Q: The target is an HPt domain-containing protein from an unclassified Limnobacter: MDLSNLSTEIDLETTLDRLCGDPALLLEILDMFLDEFLSEHDSLVSRVQAGDYAGVASKAHYFKGAAQNLGLERFHPGVKQLEQAAKEGDASSCIHTLDSLHDVARYILALRKSMQAA

The starting design is a 92-residue minibinder: DEEEDEEEREESLRRLEMWIDLFRRIYRKLANEKENRKFNRKILKLILKRIKRELKENDGLSEKDKEEFEEEVEELEEMLEELEEEDEEEDQ

The two are predicted to dock like this:
């Protein structure tokens, strides 16, 4: 199984080592992560708009841990930024960061779908 | 043909053993990390689901093989149940 398309988004060496070199398991965990984040995105935007920064920070913390386990090299720093912006109550930064994370998640999802289309 | 069947059986046993070993490693390494406990529990559920699917779908395994892995699956389920209880106690 060739994961090279994901190398710009995932630290493949470290993540595969953590998962005992099982690329199919990595992809299954990645799919779970993408599904969860994409399903939560609109809710997170709504929470920022409602001033629920504690809720946003809590979810960012959860996704930060998940992104770290998957070695998501763009997503992880972005979700750290989201957590910090939420703790500061900076709505503009939260929305900008959520928009960027959404784009990253959708890009990774597109890569995943192209791998499945053969 | 007999060689091909035995090769498929040996590969299936390797996959099962690999996934069980991975489950136990993640349990030991990641079960104690507070930041990741809920996500790690979901990873363990995914691994267990793969093991169960392989046991159900793999006609090449002997009944003795299947019985041995089913006993191990029960043990893994108990380990996962313990993590779920700990997460519930820590939620405030």
């Amino acid at each position: 199984m060739d994961l090279s398309n994901l190398s710009t988004e995932i630290d493949l060496e470290t993540t595969l080592d953590r998962l005992c070199g099982d690329p199919a398991l990595l992809l299954e965990i990645l799919d779970m992560f993408l599904d969860e984040f994409l399903s939560e995105h609109d809710s997170l935007v709504s929470r920022v708009q409602a001033g629920d920064y504690a809720g946003v920070a809590s979810k960012a913390h959860y996704f930060k841990g998940a992104a770290q386990n998957l070695g998501l090299e763009r997503f992880h720093p972005g979700v750290k930024q989201l957590e910090q912006a939420a703790k500061e109550g900076d709505a503009s930064s939260c929305i900008h960061t959520l928009d960027s994370l959404h784009d990253v998640a959708r890009y990774i999802l597109a890569l995943r779908k192209s791998m499945q289309a053969a | 043909d007999e060689e091909e069947d035995e090769e498929e059986r040996e590969e299936s046993l390797r996959r099962l053993e690999m996934w069980i070993d991975l489950f136990r490693r993640i349990y030991r390494k990641l079960a104690n990390e507070k930041e990741n406990r809920k996500f790690n529990r979901k990873i363990l559920k995914l691994i267990l689901k793969r093991i169960k699917r392989e046991l159900k779908e793999n006609d090449g395994l002997s009944e003795k093989d299947k019985e041995e892995f089913e006993e191990e699956v029960e043990e893994l389920e108990e380990m996962l149940e313990e993590l779920e209880e700990e997460d519930e106690e820590e939620d405030q």

How does it sit?

A: Its second helix lies against target Leu25, Glu28, Ile29, Met32 and Tyr62. The preceding loop reaches target His61 and Gly65, while the first helix meets target Leu19, Cys20 and Asp22. All structures and effects on binding here are computed, not measured, and reflect how a structure prediction model rates the interface.

Q: What happens in the first round, with N36H and L46H?

A: Binder Asn36 touches target Gly65, and binder Leu46 rests on target Glu28 and Met32. The pair comes out behind the start in the prediction, with no reliable placement. Histidine may be too polar beside target Met32, but either edit could be responsible.

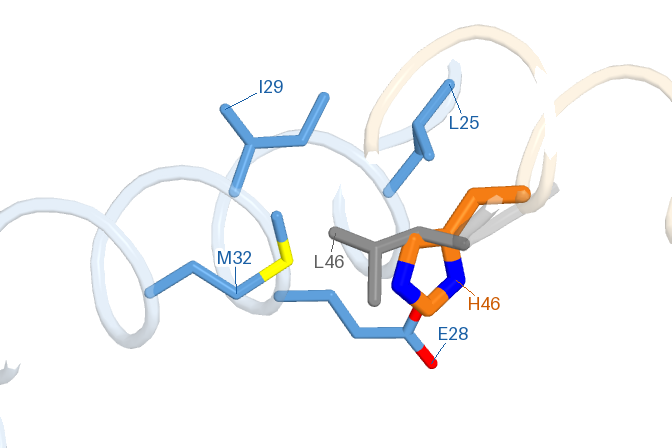
L46H near target Leu25, Glu28, Ile29 and Met32, with the old side chain gray, the new orange and target residues blue. Dashes in these pictures mark polar contacts in a single prediction; the discussion ignores those that don't recur across predictions.

Q: And L46A alone?

A: This shortens the same leucine over target Glu28 and Met32. The prediction puts it behind, so the start remains the running best. No dependable pose emerges; alanine probably covers too little of that surface.

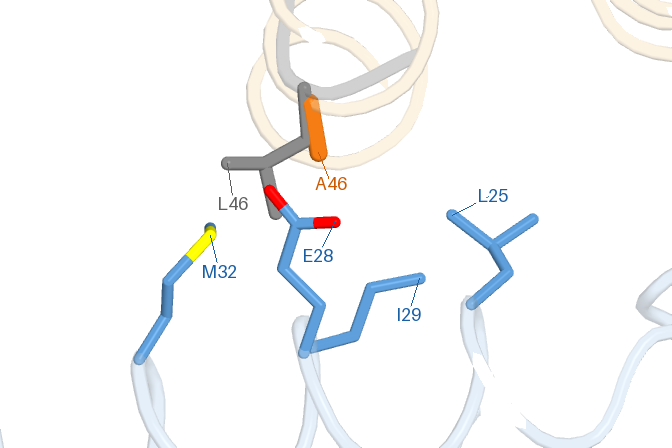
L46A beside target Leu25, Glu28, Ile29 and Met32.

Q: What about W19K with L30Y?

A: In the binder's first helix, Trp19 hydrogen-bonds to target Asp22, while Leu30 has no lasting contact. The result is about level, and neither edit is kept. The lysine only grazes target Asp22 despite their opposite charges, and the tyrosine finds no steady partner.

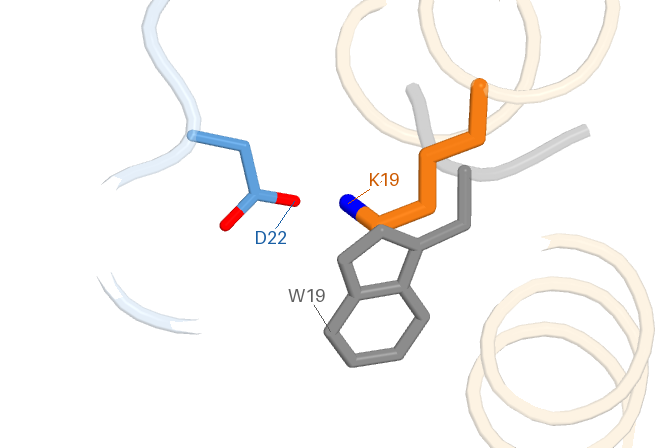
W19K beside target Asp22.

Q: How do W19Y and F39W fare?

A: Binder Trp19 bonds to target Asp22, and Phe39, on the binder's second helix, nestles among target Ile29, Met32, Tyr62 and Ala66. This pair comes out ahead in the prediction and becomes the running best. Tyrosine preserves the hydrogen bond. The new tryptophan keeps phenylalanine's partners and adds target Phe33 and Asn69, though binder Asn40 loses its hydrogen bond to the latter. The larger ring plausibly fills this hydrophobic pocket better, but the edits' contributions cannot be separated.

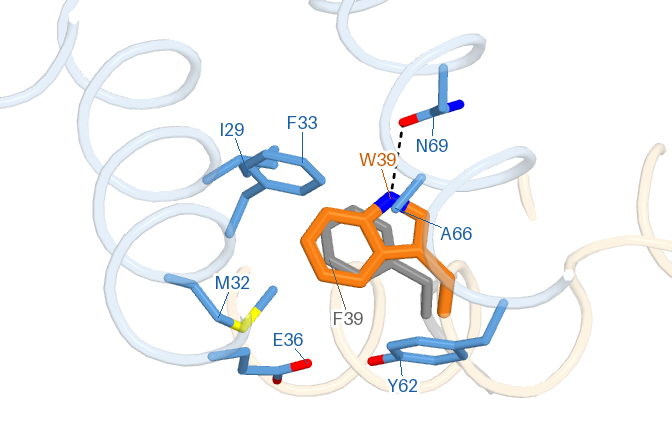
F39W among target Ile29, Met32, Phe33, Tyr62, Ala66 and Asn69.

Q: What does K64E do?

A: Lys64, on the binder's third helix, has no regular target contact. The prediction hardly moves, and lysine stays. Glutamate finds no partner either, presumably being too distant to matter.

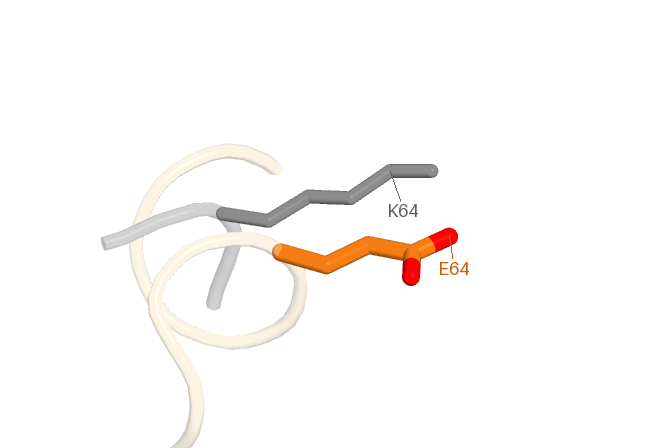
K64E, with no target residue close enough to draw.

Q: And M18N?

A: Met18, on the binder's first helix, leans on target Cys20. The variant finishes roughly even and is set aside. Asparagine only brushes the cysteine, suggesting that this contact contributes little.

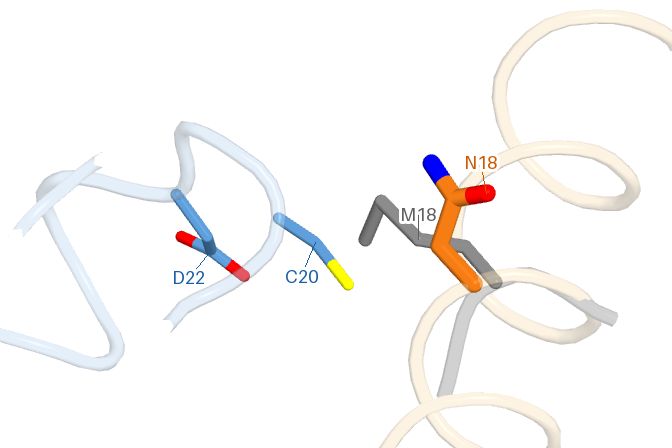
M18N near target Cys20 and Asp22.

Q: What comes of L46F?

A: Binder Leu46 now touches target Glu28, Ile29 and Met32. Phenylalanine falls behind in the prediction. It loses target Ile29 while retaining the other two, perhaps because a flat ring fits less snugly than a branched chain.

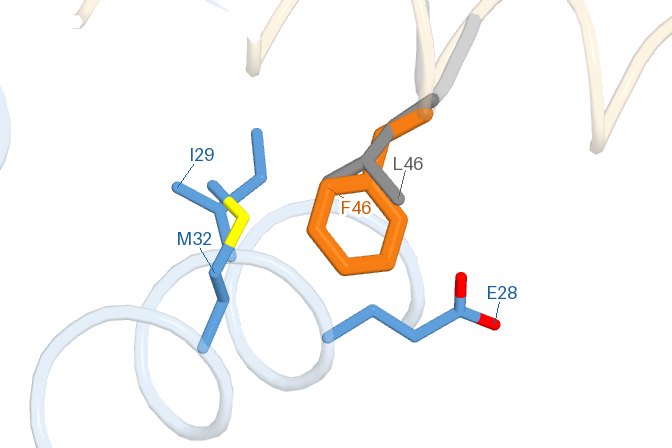
L46F against target Glu28, Ile29 and Met32.

Q: How about L22R with I43L?

A: Binder Leu22 covers target Leu19 and Cys20, and binder Ile43, on the second helix, meets target Ile29. The prediction places this pair far behind. Arginine gives up target Leu19, lying against target Arg18 and Cys20 and hydrogen-bonding to the backbone of target Asp17 and Arg18. The new leucine still meets target Ile29. Polar bonds may not repay lost hydrophobic packing, though the changed shape at binder position 43 could also be costly.

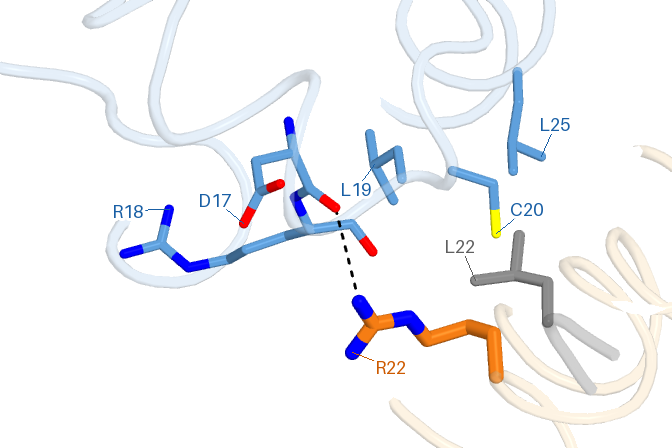
L22R near target Asp17, Arg18, Leu19, Cys20 and Leu25.

Q: And I43V with R50F?

A: Binder Ile43 touches target Ile29. Further along the helix, binder Arg50 lies on target Ala24 and Leu25, hydrogen-bonds to that alanine's backbone and forms a salt bridge with target Glu28. Together the edits come out ahead in the prediction, and both carry forward. Valine retains its position's contact, and phenylalanine spreads over all of arginine's partners. Target Asn69 regains its bond to binder Asn40 and parts from binder Trp39. A ring may suit the nonpolar alanine and leucine better than a charge does, although valine could share the credit.

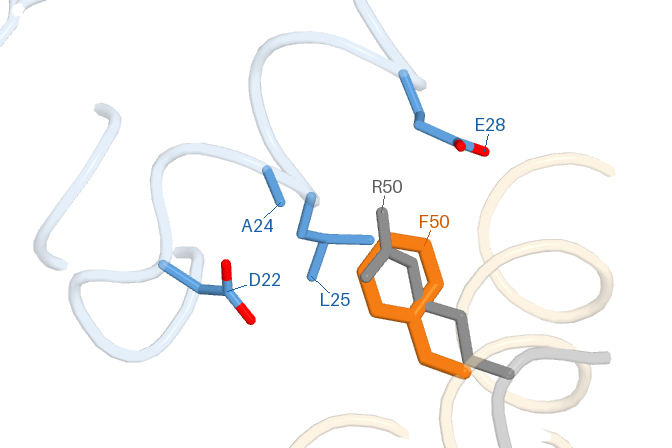
R50F beside target Asp22, Ala24, Leu25 and Glu28.

Q: What follows from E35G and W39N?

A: Glu35, in the binder's loop, hydrogen-bonds to target His61, and binder Trp39 occupies the hydrophobic pocket. This variant lands far behind in the prediction and cannot be placed with confidence. Small, polar asparagine probably leaves the pocket unfilled, while glycine has no side chain to bond with.

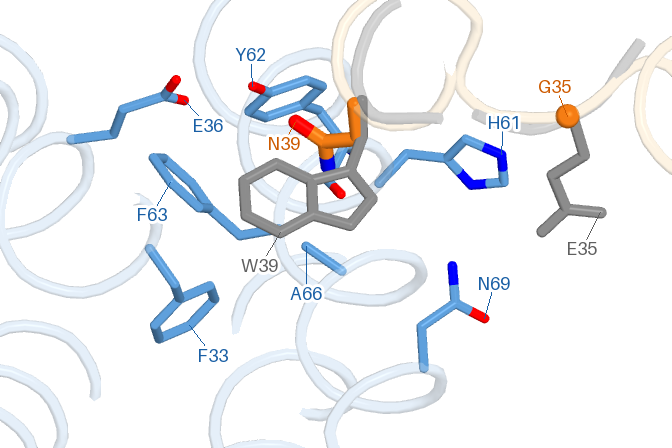
W39N and E35G laid onto the earlier design's pose, near target Phe33, His61, Tyr62 and Ala66.

Q: What about E35D and K49L?

A: Binder Glu35 has that bond to target His61, while binder Lys49, on the second helix, just skims target Glu28. The prediction is essentially unchanged, so the running best stands. Aspartate still bonds to the histidine and rests against it, and leucine makes no lasting contact. Either acid seems to serve.

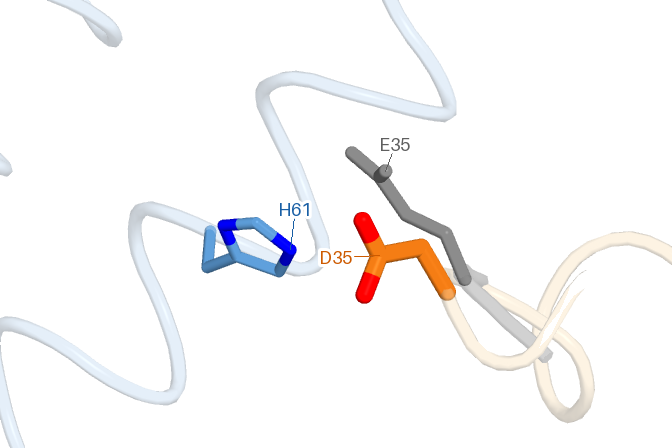
E35D beside target His61.

Q: And F50Y with R53K?

A: Binder Phe50 covers target Ala24, Leu25 and Glu28, and binder Arg53 scarcely reaches that glutamate. The pair comes out behind in the prediction. Tyrosine hydrogen-bonds to target Glu28 and the Ala24 backbone and still touches target Leu25; lysine has no steady partner. Elsewhere, binder Glu35 loses its bond to target His61, and binder Leu46 leaves target Met32. Accommodating the hydroxyl may shift the binder, but neither edit is tested alone.

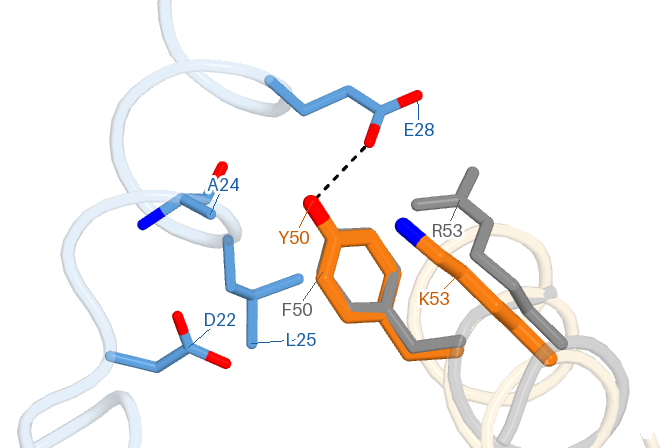
F50Y and R53K near target Asp22, Ala24, Leu25 and Glu28.

Q: How does the round with K42F and V43L go?

A: Lys42, on the binder's second helix, lies along target Met32, forms a salt bridge with target Glu36 and hydrogen-bonds to target Tyr62. Binder Val43 touches target Ile29. The prediction leaves this variant far behind, without a trustworthy pose. Phenylalanine cannot make lysine's polar bonds, a likely cost, but leucine at binder position 43 is again a suspect.

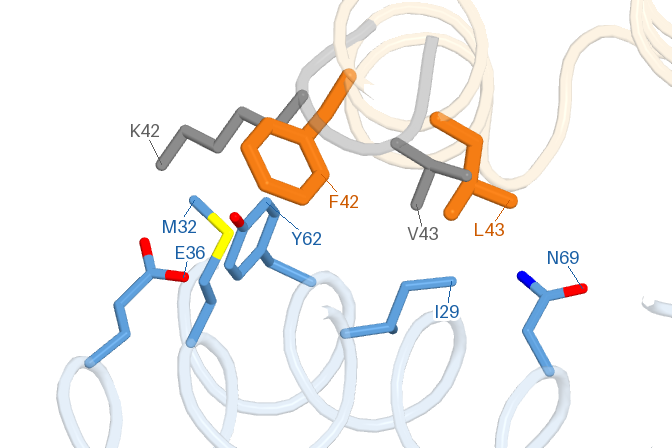
K42F and V43L among target Ile29, Met32, Glu36, Tyr62 and Asn69.

Q: What does I47Y do?

A: Ile47, on the binder's second helix, sits against target Leu25. Tyrosine comes out far behind in the prediction. It still touches that leucine, while binder Asn40 loses its bond to target Asn69. Crowding is possible, but the contacts do not explain so large a drop.

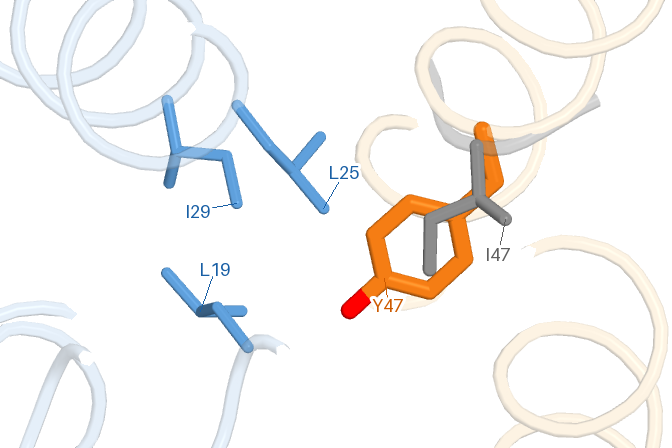
I47Y near target Leu19, Leu25 and Ile29.

Q: And W39V?

A: Binder Trp39 contacts target Ile29, Met32, Phe33, Tyr62 and Ala66. With valine, the design drops far behind in the prediction and has no settled placement. Hydrophobicity alone appears insufficient; the pocket probably needs a large ring.

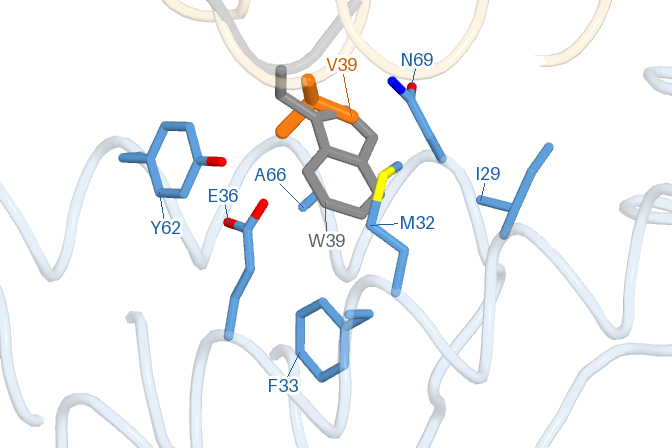
W39V laid onto the earlier design's pose, among target Ile29, Met32, Phe33, Tyr62 and Ala66.

Q: What about L46I?

A: Binder Leu46 rests on target Glu28, Ile29 and Met32. Isoleucine comes out ahead in the prediction and joins the running best. It has the same partners, while binder Lys42 stops pressing against target Glu36 but keeps their salt bridge. The contacts leave the gain unexplained; branching nearer the backbone may simply fit better.

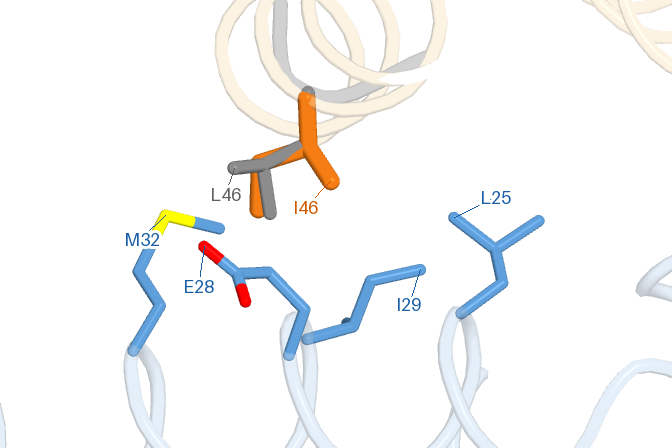
L46I beside target Leu25, Glu28, Ile29 and Met32.

Q: And N36L with K42Q?

A: Binder Asn36 touches target Gly65, and binder Lys42 engages target Met32, Glu36 and Tyr62. The prediction is close to a tie, and neither edit is adopted. Leucine adds target Tyr62, while glutamine keeps lysine's partners, trading the salt bridge for a hydrogen bond. Binder Glu35 and Trp39 gain packing against target His61 and Leu70 respectively, but binder Asn40 loses its bond to target Asn69, and binder Ile47 leaves target Leu25. Gains and losses may cancel.

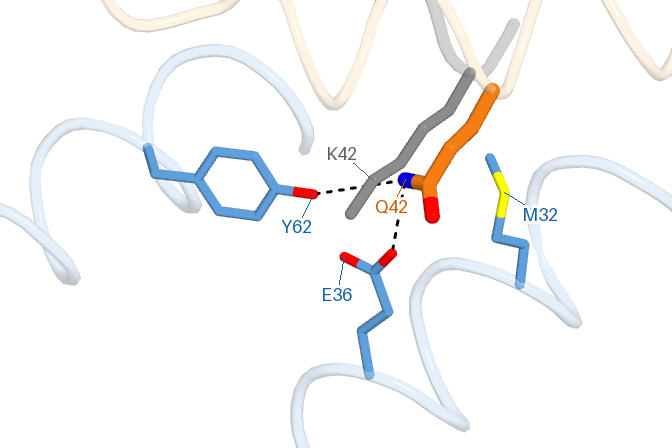
K42Q near target Met32, Glu36 and Tyr62.

Q: Which design is best overall?

A: The one carrying W19Y, F39W, I43V, L46I and R50F, which comes out far ahead of the start in the prediction, with a confidently modelled interface: DEEEDEEEREESLRRLEMYIDLFRRIYRKLANEKENRKWNRKVLKIILKFIKRELKENDGLSEKDKEEFEEEVEELEEMLEELEEEDEEEDQ

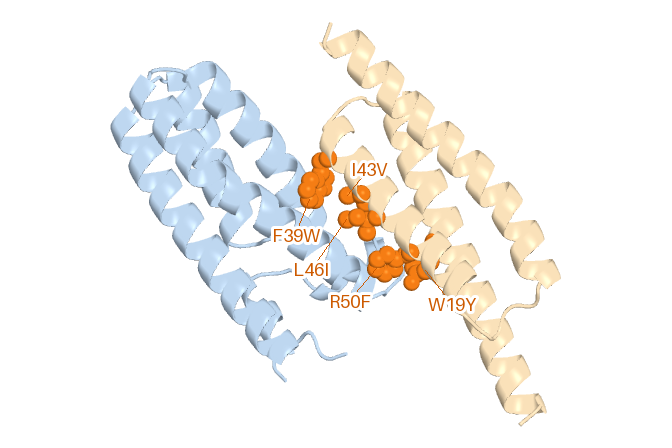
The final complex, with the target pale blue, the binder pale orange and side chains that differ from the start as orange spheres.

Q: So what does this target want from a binder?

A: The predictions favor a closely fitted hydrophobic face on the binder's second helix. That means a large aromatic at position 39, for the pocket around target Phe33 and Tyr62, and a medium, branched chain at 46, preferably isoleucine, over target Ile29 and Met32. Binder Val43 and Phe50 are favored as a pair, with binder Ile47 against target Leu25.

Around that face, the favored design keeps binder Leu22 on target Leu19 and Cys20. It also offers polar partners: binder Tyr19 for target Asp22, an acid at binder position 35 for target His61, and a hydrogen-bond donor at 42 for target Glu36 and Tyr62.

In the binder, the predictions argue against small residues at 39, alanine or phenylalanine at 46, and tyrosine at 47. Arg22, Phe42, Leu43, Tyr50 and histidine at 36 or 46 also warrant caution, though that evidence comes only from paired edits.